Biochemist: The target is coenzyme PQQ synthesis protein D (PqqD) from Clostridia: MIKREGRVKIKNMPNVTELAGEKVMVDFTHGKYFMLKGVGNDIWEMLEDEIEVDSIIERLLQEYEVEEEQCVGSTIKFLEQLEELEFIEGIV

The starting antibody Fv, numbered sequentially along each chain, is: VH: EVQLVESGGDLVKPGGSLKLSCAASGFDENDSSMSWVRQTPDKRLEWVATITTKTGITYYPDTVKGRFTISRDNAKNTLYLQMSSLKSEDTAMYYCTRDYVEGFLEFDVFAYWGQGTSVTVSS VL: NIMMTQSPSSLAVSAGEKVTMNCKSSQSLNDQQALLIIYAWYQQKPGQSPKLLIYWASKRFSGVPDRFTGSGSGTDFTLTISSVQTEDLAVYYCHQSLLALNSTFGGGTKLEIK

Predicted complex (target, then binder):
């Protein structure tokens, strides 16, 4: 479970490549891939070994004209998707 | 509500041309790949074309390459399939499809399907 | 040039029975590209368009009942219905794709309820 007050870090680094101008994330261990869309690219580029979730949200609010509640919800949902794929893990 | 509505199916003679349309509505993200998939009278499914999102890159199997052209009009939220040099084996129900997008992830699967439009190529 | 072979081509079972249907790809698994193949299952009820059931070999699409399970690895993939319901009468298609570069359906398995 990812919370705004927590931190995240890379757990298993996926292979990232570009196909037809779209960023494609590849997990060779589980045989999965998907295309990374929109703001997801920006969030992925912010991920480091460890980063506060709130720092990600603050950067997005500075870059985009979006309601804070919407930004928080979308960001946490995306990070939870990455955690389910075991690319990242949450740290309290 | 997510909807895909195909139109333009007709009876045409071999060698003829036809343009199919697919009106898309209700998608939170309008930036995902769309495809055409056809179902022949024997109920087999065959992929016939894909157009990617912003880049507009197109892909076709050898069976239709050079004869079919997929395109989209983002302003009208409409996907097209221009078919030329039609053959009897192109007779099928043509479905418009769209990839699954969840949040910021797009999955290469036919997640949403229209009702189809029927194309018959016969003398 | 990947071929997908489904078996059986048809079967009939009583409601409540377990059903297993199989899909085999002609693609070799030792190829790096073979590791990127997405396997999916589609259901087509009479008079309806196909619907996505399973993607990534085993993940249920939204709204798909728990009785549907996808499994398999390599070139051999399975759709299981743990307790068949009368509304499951349909043709089931397996499908593979590789980054929109290749997209191939199996020939289908017709499920009938006795």
């Amino acid at each position: 479970m990812i919370k705004r007050e927590g931190r995240v870090k890379i757990k298993n680094m996926p292979n990232v490549t570009e196909l037809a101008g779209e960023k494609v994330m590849v997990d060779f261990t589980h045989g999965k891939y998907f295309m990374l869309k929109g703001v997801g690219n920006d969030i992925w580029e912010m991920l480091e070994d460890e980063i506060e979730v709130d720092s990600i949200i603050e950067r997005l609010l500075q870059e985009y004209e979006v309601e804070e509640e919407q930004c928080v919800g979308s960001t946490i949902k995306f990070l939870e998707q990455l955690e389910e794929l075991e690319f990242i893990e949450g740290i309290v | 509500e997510v909807q895909l509505v195909e139109s333009g199916g007709d009876l045409v003679k071999p060698g003829g041309s036809l343009k199919l349309s697919c009106a898309a509505s209700g998608f939170d993200e309008n930036d995902s790949s769309m495809s055409w998939v056809r179902q022949t009278p024997d109920k087999r499914l065959e992929w016939v074309a894909t157009i990617t999102t912003k880049t507009g890159i197109t892909y076709y199997p050898d069976t239709v390459k050079g004869r079919f052209t997929i395109s989209r009009d983002n302003a009208k939220n409409t996907l097209y399939l221009q078919m030329s040099s039609l053959k009897s084996e192109d007779t099928a129900m043509y479905y418009c499809t769209r990839d699954y997008v969840e949040g910021f992830l797009e999955f290469d699967v036919f997640a949403y399907w229209g009702q189809g439009t029927s194309v018959t190529v016969s003398s | 040039n990947i071929m997908m072979t489904q078996s059986p081509s048809s079967l009939a079972v009583s409601a409540g029975e377990k059903v297993t249907m199989n899909c085999k790809s002609s693609q070799s698994l030792n190829d790096q590209q073979a590791l990127l193949i997405i396997y999916a299952w589609y259901q087509q009820k009479p008079g309806q368009s196909p619907k996505l059931l399973i993607y990534w070999a085993s993940k249920r699409f939204s709204g798909v009942p728990d009785r549907f399970t996808g499994s398999g690895s390599g070139t051999d993939f399975t759709l299981t219905i743990s307790s068949v319901q009368t509304e499951d009468l349909a043709v089931y298609y397996c499908h593979q794709s590789l980054l929109a570069l290749n997209s191939t359906f199996g020939g289908g398995t017709k499920l009938e309820i006795k």

Where does it sit?

Structural biologist: Across the target's strands, including Y33, F34 and M35, and against neighbouring helices bearing K77, F78 and Q81. CDR-H3 runs alongside target M35 and K37, CDR-H2 reaches the loop around A20, and VL covers the strands out to F28. Binder residues always carry VH or VL here; the rest are the target's. All structures and binding effects are computed, not measured.

Biochemist: Is predicted binding gained or reduced with VL L36F?

Structural biologist: Greatly reduced. In CDR-L1, leucine and phenylalanine both rest against target V26 and F28, so the contacts don't explain the drop. Perhaps the larger, rigid ring fits less comfortably.

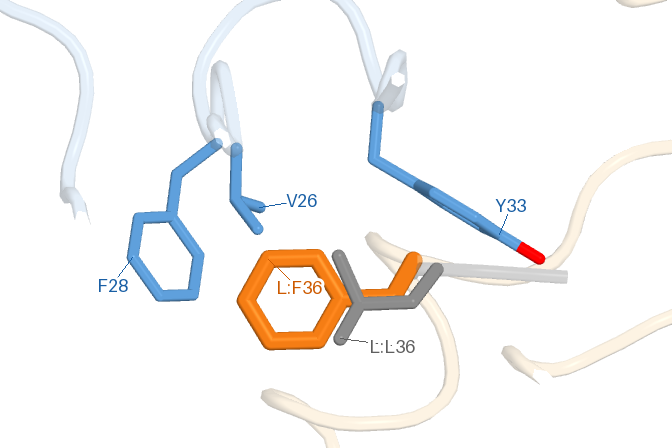
VL L36F near target V26, F28 and Y33, with the old side chain gray, the new one orange and target residues blue. Each close-up shows one of several predicted models, with close polar atoms joined by dashes; some don't hold up in repeat predictions, and the text doesn't count them.

Biochemist: Where does VL I37T stand relative to the current lead, still the starting design?

Structural biologist: Level, in the prediction. This CDR-L1 isoleucine only grazes target G31, and threonine makes no lasting contact, so there seems little to lose. We keep isoleucine.

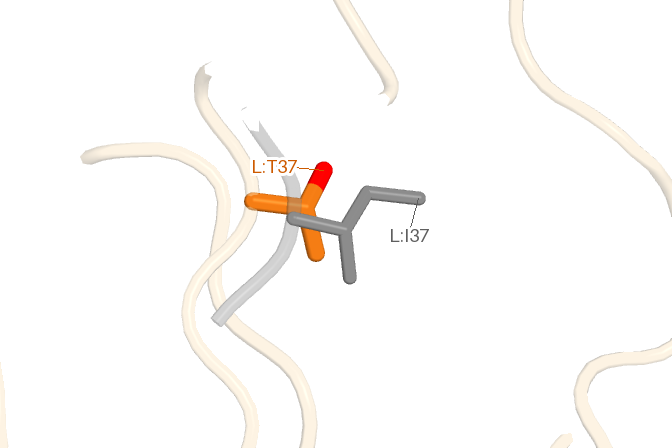
VL I37T, with no target residue near enough to draw.

Biochemist: Does VH E102D raise, lower or preserve binding?

Structural biologist: It raises predicted binding and becomes the current lead. The CDR-H3 glutamate simply lies against target K77. Aspartate forms a salt bridge with it, plus hydrogen bonds to Q81, one involving backbone. The charge is the same, so the shorter side chain probably positions it better.

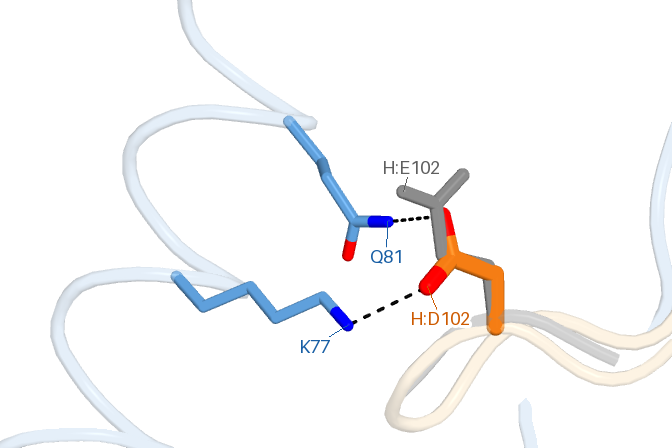
VH E102D with target K77 and Q81.

Biochemist: Next door, is anything gained with VH V101M?

Structural biologist: Predicted binding is essentially unchanged. Valine has no stable contact, while the longer methionine reaches target K37. That extra touch apparently adds little, and valine stays.

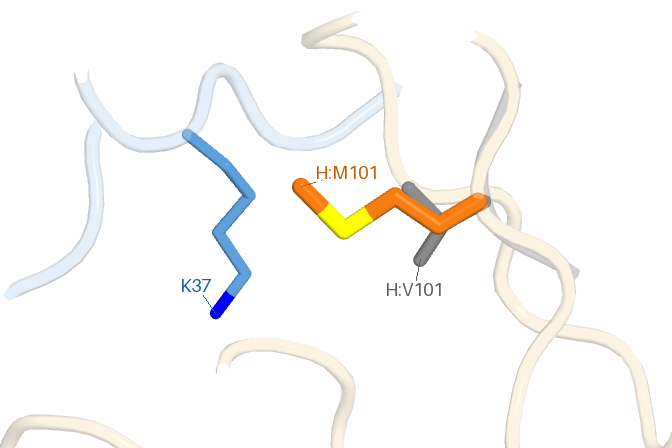
VH V101M with target K37.

Biochemist: How does VL I38M compare with the current lead?

Structural biologist: It is predicted to be ahead, and we carry it forward. Both residues sit against target Y33 from CDR-L1, so no new partner accounts for the gain. Flexible, unbranched methionine may settle against the ring more easily.

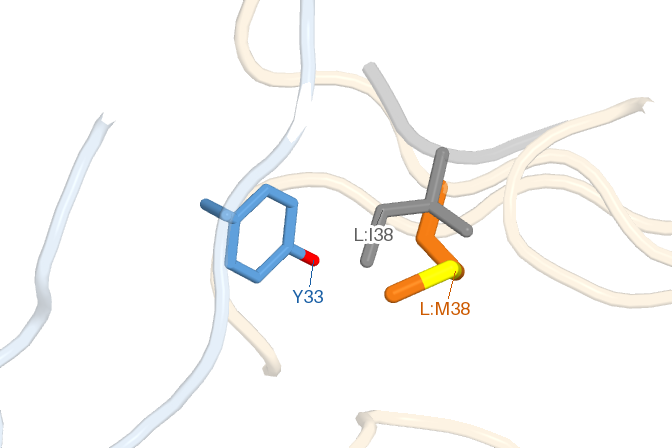
VL I38M with target Y33.

Biochemist: What does VH T55A do to binding?

Structural biologist: It preserves it, in the model. The CDR-H2 threonine hydrogen-bonds to the backbone of target A20, and alanine loses steady contact altogether. Meanwhile VH T53 picks up a hydrogen bond to E22, which might compensate. The current lead stands.

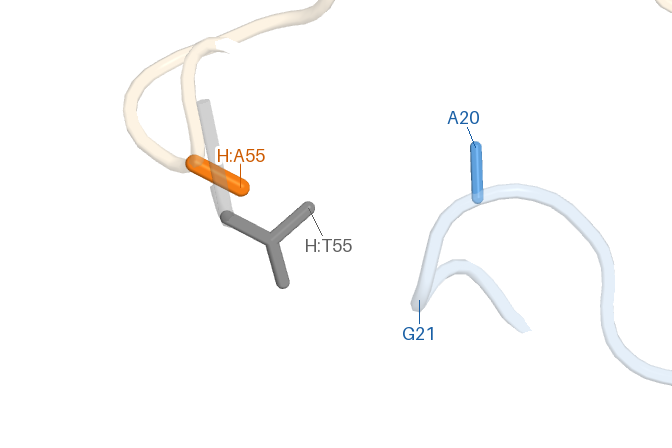
VH T55A with target A20 and G21.

Biochemist: Any gain or reduction with VL Q32L?

Structural biologist: Neither is predicted. Glutamine and leucine both just brush target F28 from CDR-L1, probably too lightly for added hydrophobicity to matter. A few contacts elsewhere fade without evident cost, and we keep glutamine.

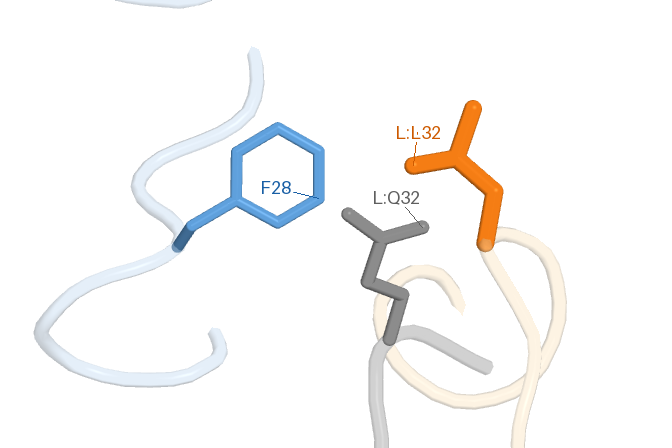
VL Q32L with target F28.

Biochemist: Where does VH D108W place?

Structural biologist: Behind the current lead in predicted binding. The CDR-H3 aspartate both touches and hydrogen-bonds to target Y33. Tryptophan spreads over V24, Y33, F34 and M35 but gives up that bond. Wider coverage seems not to repay the lost polar interaction, or the bulk is hard to accommodate.

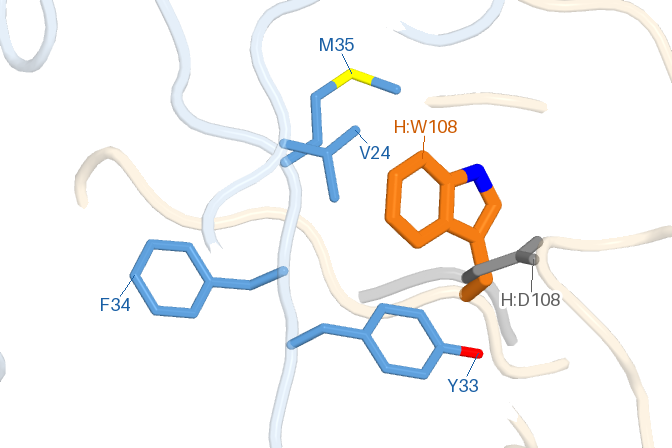
VH D108W with target V24, Y33, F34 and M35.

Biochemist: Does VH F104Y raise, lower or preserve binding?

Structural biologist: Computed binding is preserved. Either ring nestles from CDR-H3 against target V39, G40, I43, S74 and F78, while the main chain hydrogen-bonds to that of K37. The added hydroxyl appears tolerated but finds no hydrogen-bond partner on the target. Phenylalanine stays.

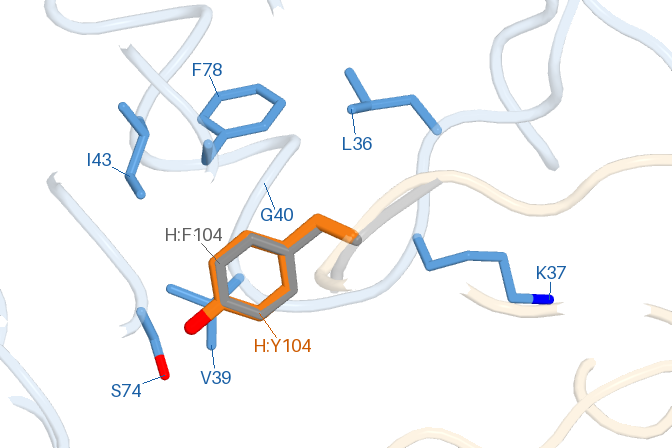
VH F104Y with target L36, K37, V39, G40, I43, S74 and F78.

Biochemist: Is binding gained or reduced with VL A100Y?

Structural biologist: Gained, by prediction, making this the current lead. The CDR-L3 alanine has no steady contact, whereas tyrosine reaches target M35. Nearby, VL S97 gains a backbone hydrogen bond with Y33, and VL L98 comes against that residue too. The ring may both cover hydrophobic surface and help seat the loop.

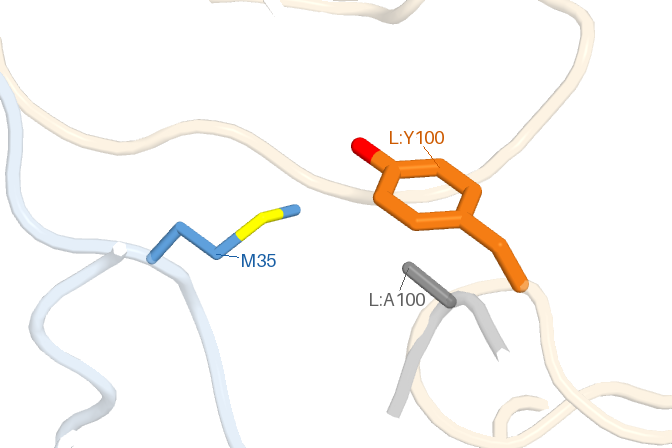
VL A100Y with target M35.

Biochemist: Where do VH T53S and VH A111G together stand?

Structural biologist: Ahead in predicted binding, so both are carried forward. In CDR-H2, threonine at this stage hydrogen-bonds to target K37, while serine engages both K37 and E22. VH T52 also meets A20, VH K54 bonds to the G21 backbone, and VH N30 touches K37. VH position 111, in CDR-H3, has no steady target contact either way, though glycine could alter the loop's flexibility. Neither substitution can take the credit alone.

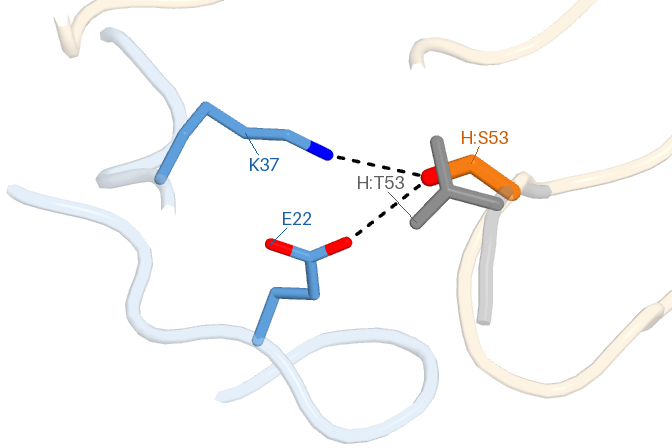
VH T53S with target E22 and K37.

Biochemist: What is the effect of VH L105S with VL L99Q?

Structural biologist: They lower predicted binding sharply. VH L105, in CDR-H3, lies against target F34, F78 and Q81; serine keeps F34 and hydrogen-bonds to Q81 but loses F78. VL L99, in CDR-L3, covers L19, V24, Y33 and M35; glutamine retains only L19 and a backbone hydrogen bond with Y33. Some CDR-H1 and CDR-H2 contacts also disappear. Losing hydrophobic cover in two places is the likely cause, though we can't apportion it.

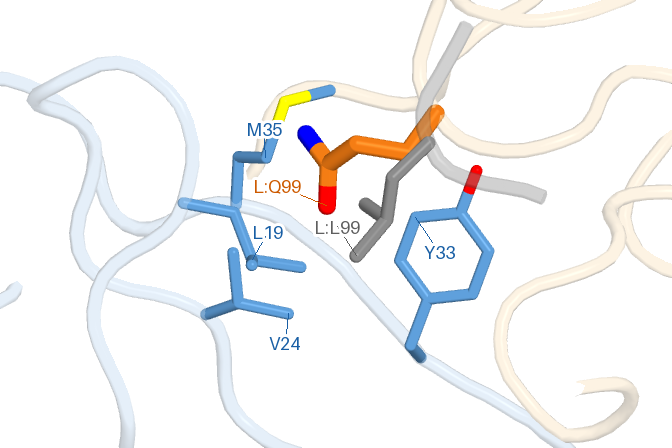
VL L99Q with target L19, V24, Y33 and M35.

Biochemist: Is binding gained or reduced with VH T55M?

Structural biologist: Neither, in the prediction. Methionine gives up threonine's hydrogen bond to the target A20 backbone and leans on A20 and G21 instead. It looks like an even exchange, and isn't kept.

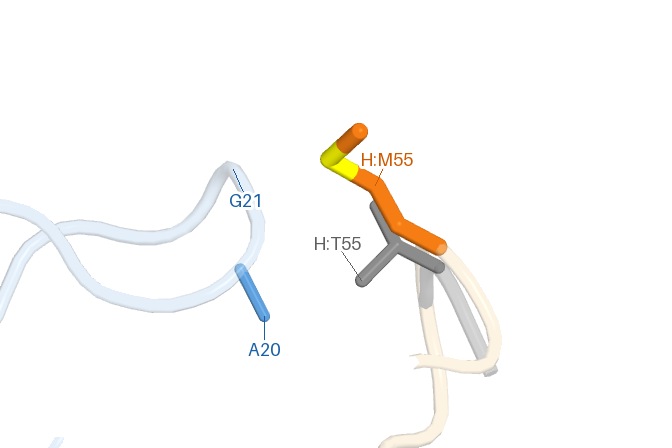
VH T55M with target A20 and G21.

Biochemist: And where does VH T55R stand?

Structural biologist: It is predicted level with the current lead, which we keep. Arginine touches target A20 without the hydrogen bond and finds no salt bridge. Since alanine, methionine and arginine all fare like threonine, this position seems to contribute little.

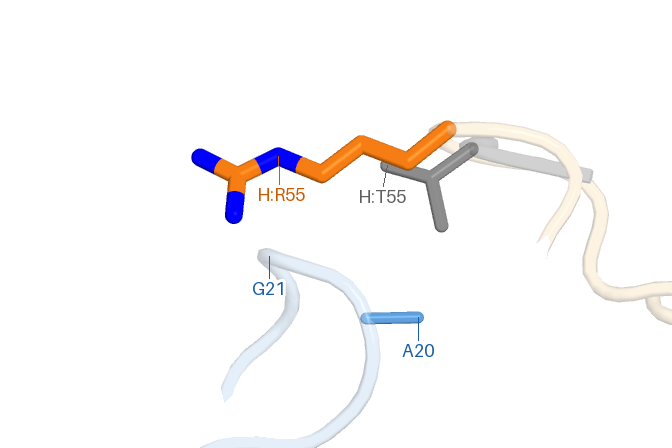
VH T55R with target A20 and G21.

Biochemist: Does VL W56L raise, lower or preserve binding?

Structural biologist: It lowers modelled binding greatly. The CDR-L2 tryptophan spans target K32, F34 and L85 and hydrogen-bonds to the Y33 backbone. Leucine holds only K32, and CDR-L3 loses some contacts as well. Hydrophobicity alone seems insufficient: leucine lacks both the broad ring and its hydrogen-bond donor.

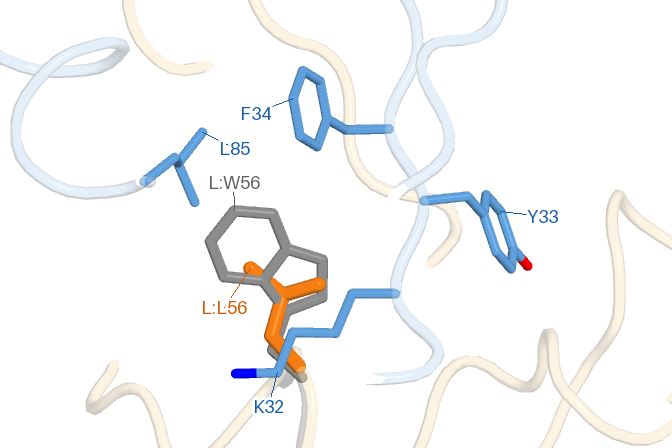
VL W56L with target K32, Y33, F34 and L85.

Biochemist: Is binding gained or reduced with VH L105N?

Structural biologist: Reduced, according to the prediction. Asparagine still touches target F34 and F78, and replaces leucine's packing on Q81 with a hydrogen bond. A polar amide is probably a poor partner for two phenylalanines. That fits the earlier trial with serine here, though that one also changed VL.

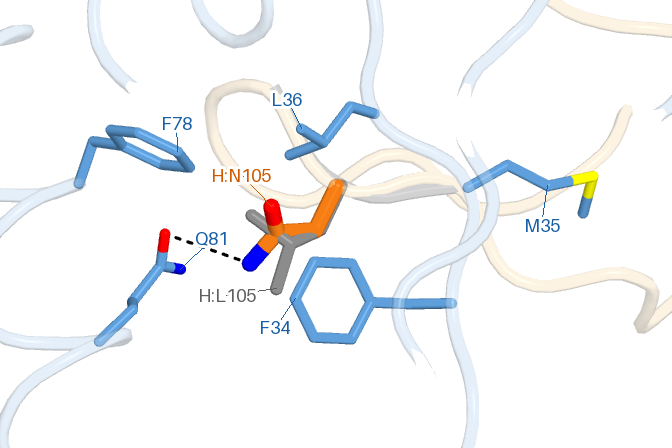
VH L105N with target F34, M35, L36, F78 and Q81.

Biochemist: How does VH E29P compare with the current lead?

Structural biologist: About level in computed binding, so it isn't kept. Neither residue holds a steady target contact from CDR-H1. VH N30 loses target K37 and VH K54 loses its bond to G21, suggesting those contacts matter little.

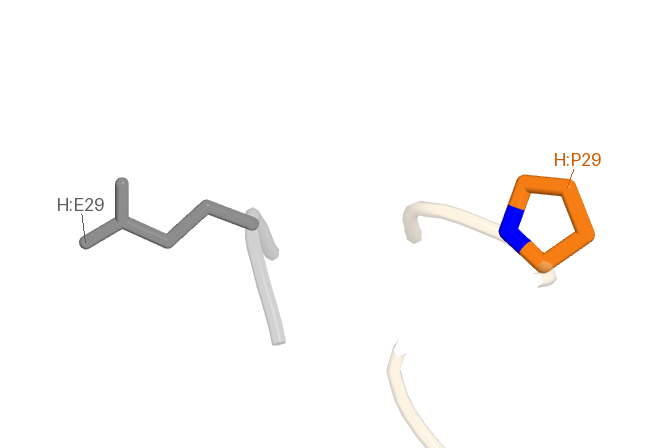
VH E29P, with the old binder laid onto the new pose and no target residue near enough to draw.

Biochemist: Which design is best overall?

Structural biologist: The one combining VH T53S, E102D and A111G with VL I38M and A100Y. Its predicted binding is far better than the starting design's, and its interface is modelled with confidence.

Its sequence is: VH: EVQLVESGGDLVKPGGSLKLSCAASGFDENDSSMSWVRQTPDKRLEWVATITSKTGITYYPDTVKGRFTISRDNAKNTLYLQMSSLKSEDTAMYYCTRDYVDGFLEFDVFGYWGQGTSVTVSS VL: NIMMTQSPSSLAVSAGEKVTMNCKSSQSLNDQQALLIMYAWYQQKPGQSPKLLIYWASKRFSGVPDRFTGSGSGTDFTLTISSVQTEDLAVYYCHQSLLYLNSTFGGGTKLEIK

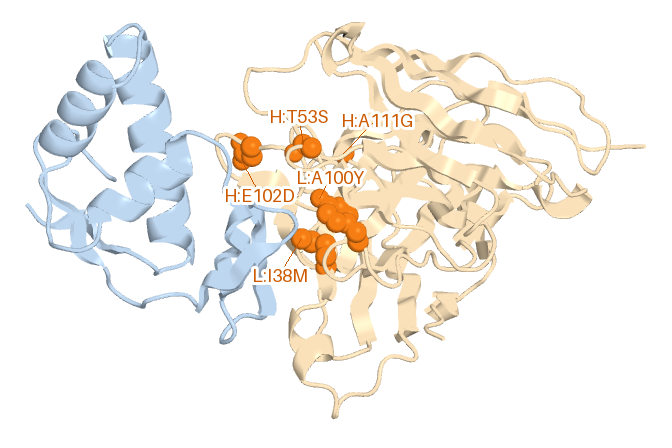
The whole final complex, with the target pale blue, the binder pale orange and side chains that differ from the start as orange spheres.

Biochemist: So what does this target want from a binder?

Structural biologist: The predictions favor hydrophobic cover over its strands and adjoining helices, with side chains of particular shapes. That means tryptophan at VL 56 across target K32, F34 and L85, leucine at VH 105 against F34 and F78, and leucine at VL 36 against V26 and F28. Methionine at VL 38 suits target Y33, and tyrosine at VL 100 suits M35. Phenylalanine and tyrosine serve equally at VH 104. Leucine at VL 99 looks worth keeping, though it is only changed in a pair.

For polar contacts, they favor aspartate at VH 102 for target K77 and Q81, and at VH 108 for Y33. Serine at VH 53, linking E22 and K37, is favored in combination with glycine at VH 111.

They argue against shrinking VL W56 to leucine, making VH L105 polar, or putting bulky rings at VL 36 or VH 108. The substitutions tried at VH 29, 55 and 101 and VL 32 and 37, where contact is light or absent, make little predicted difference.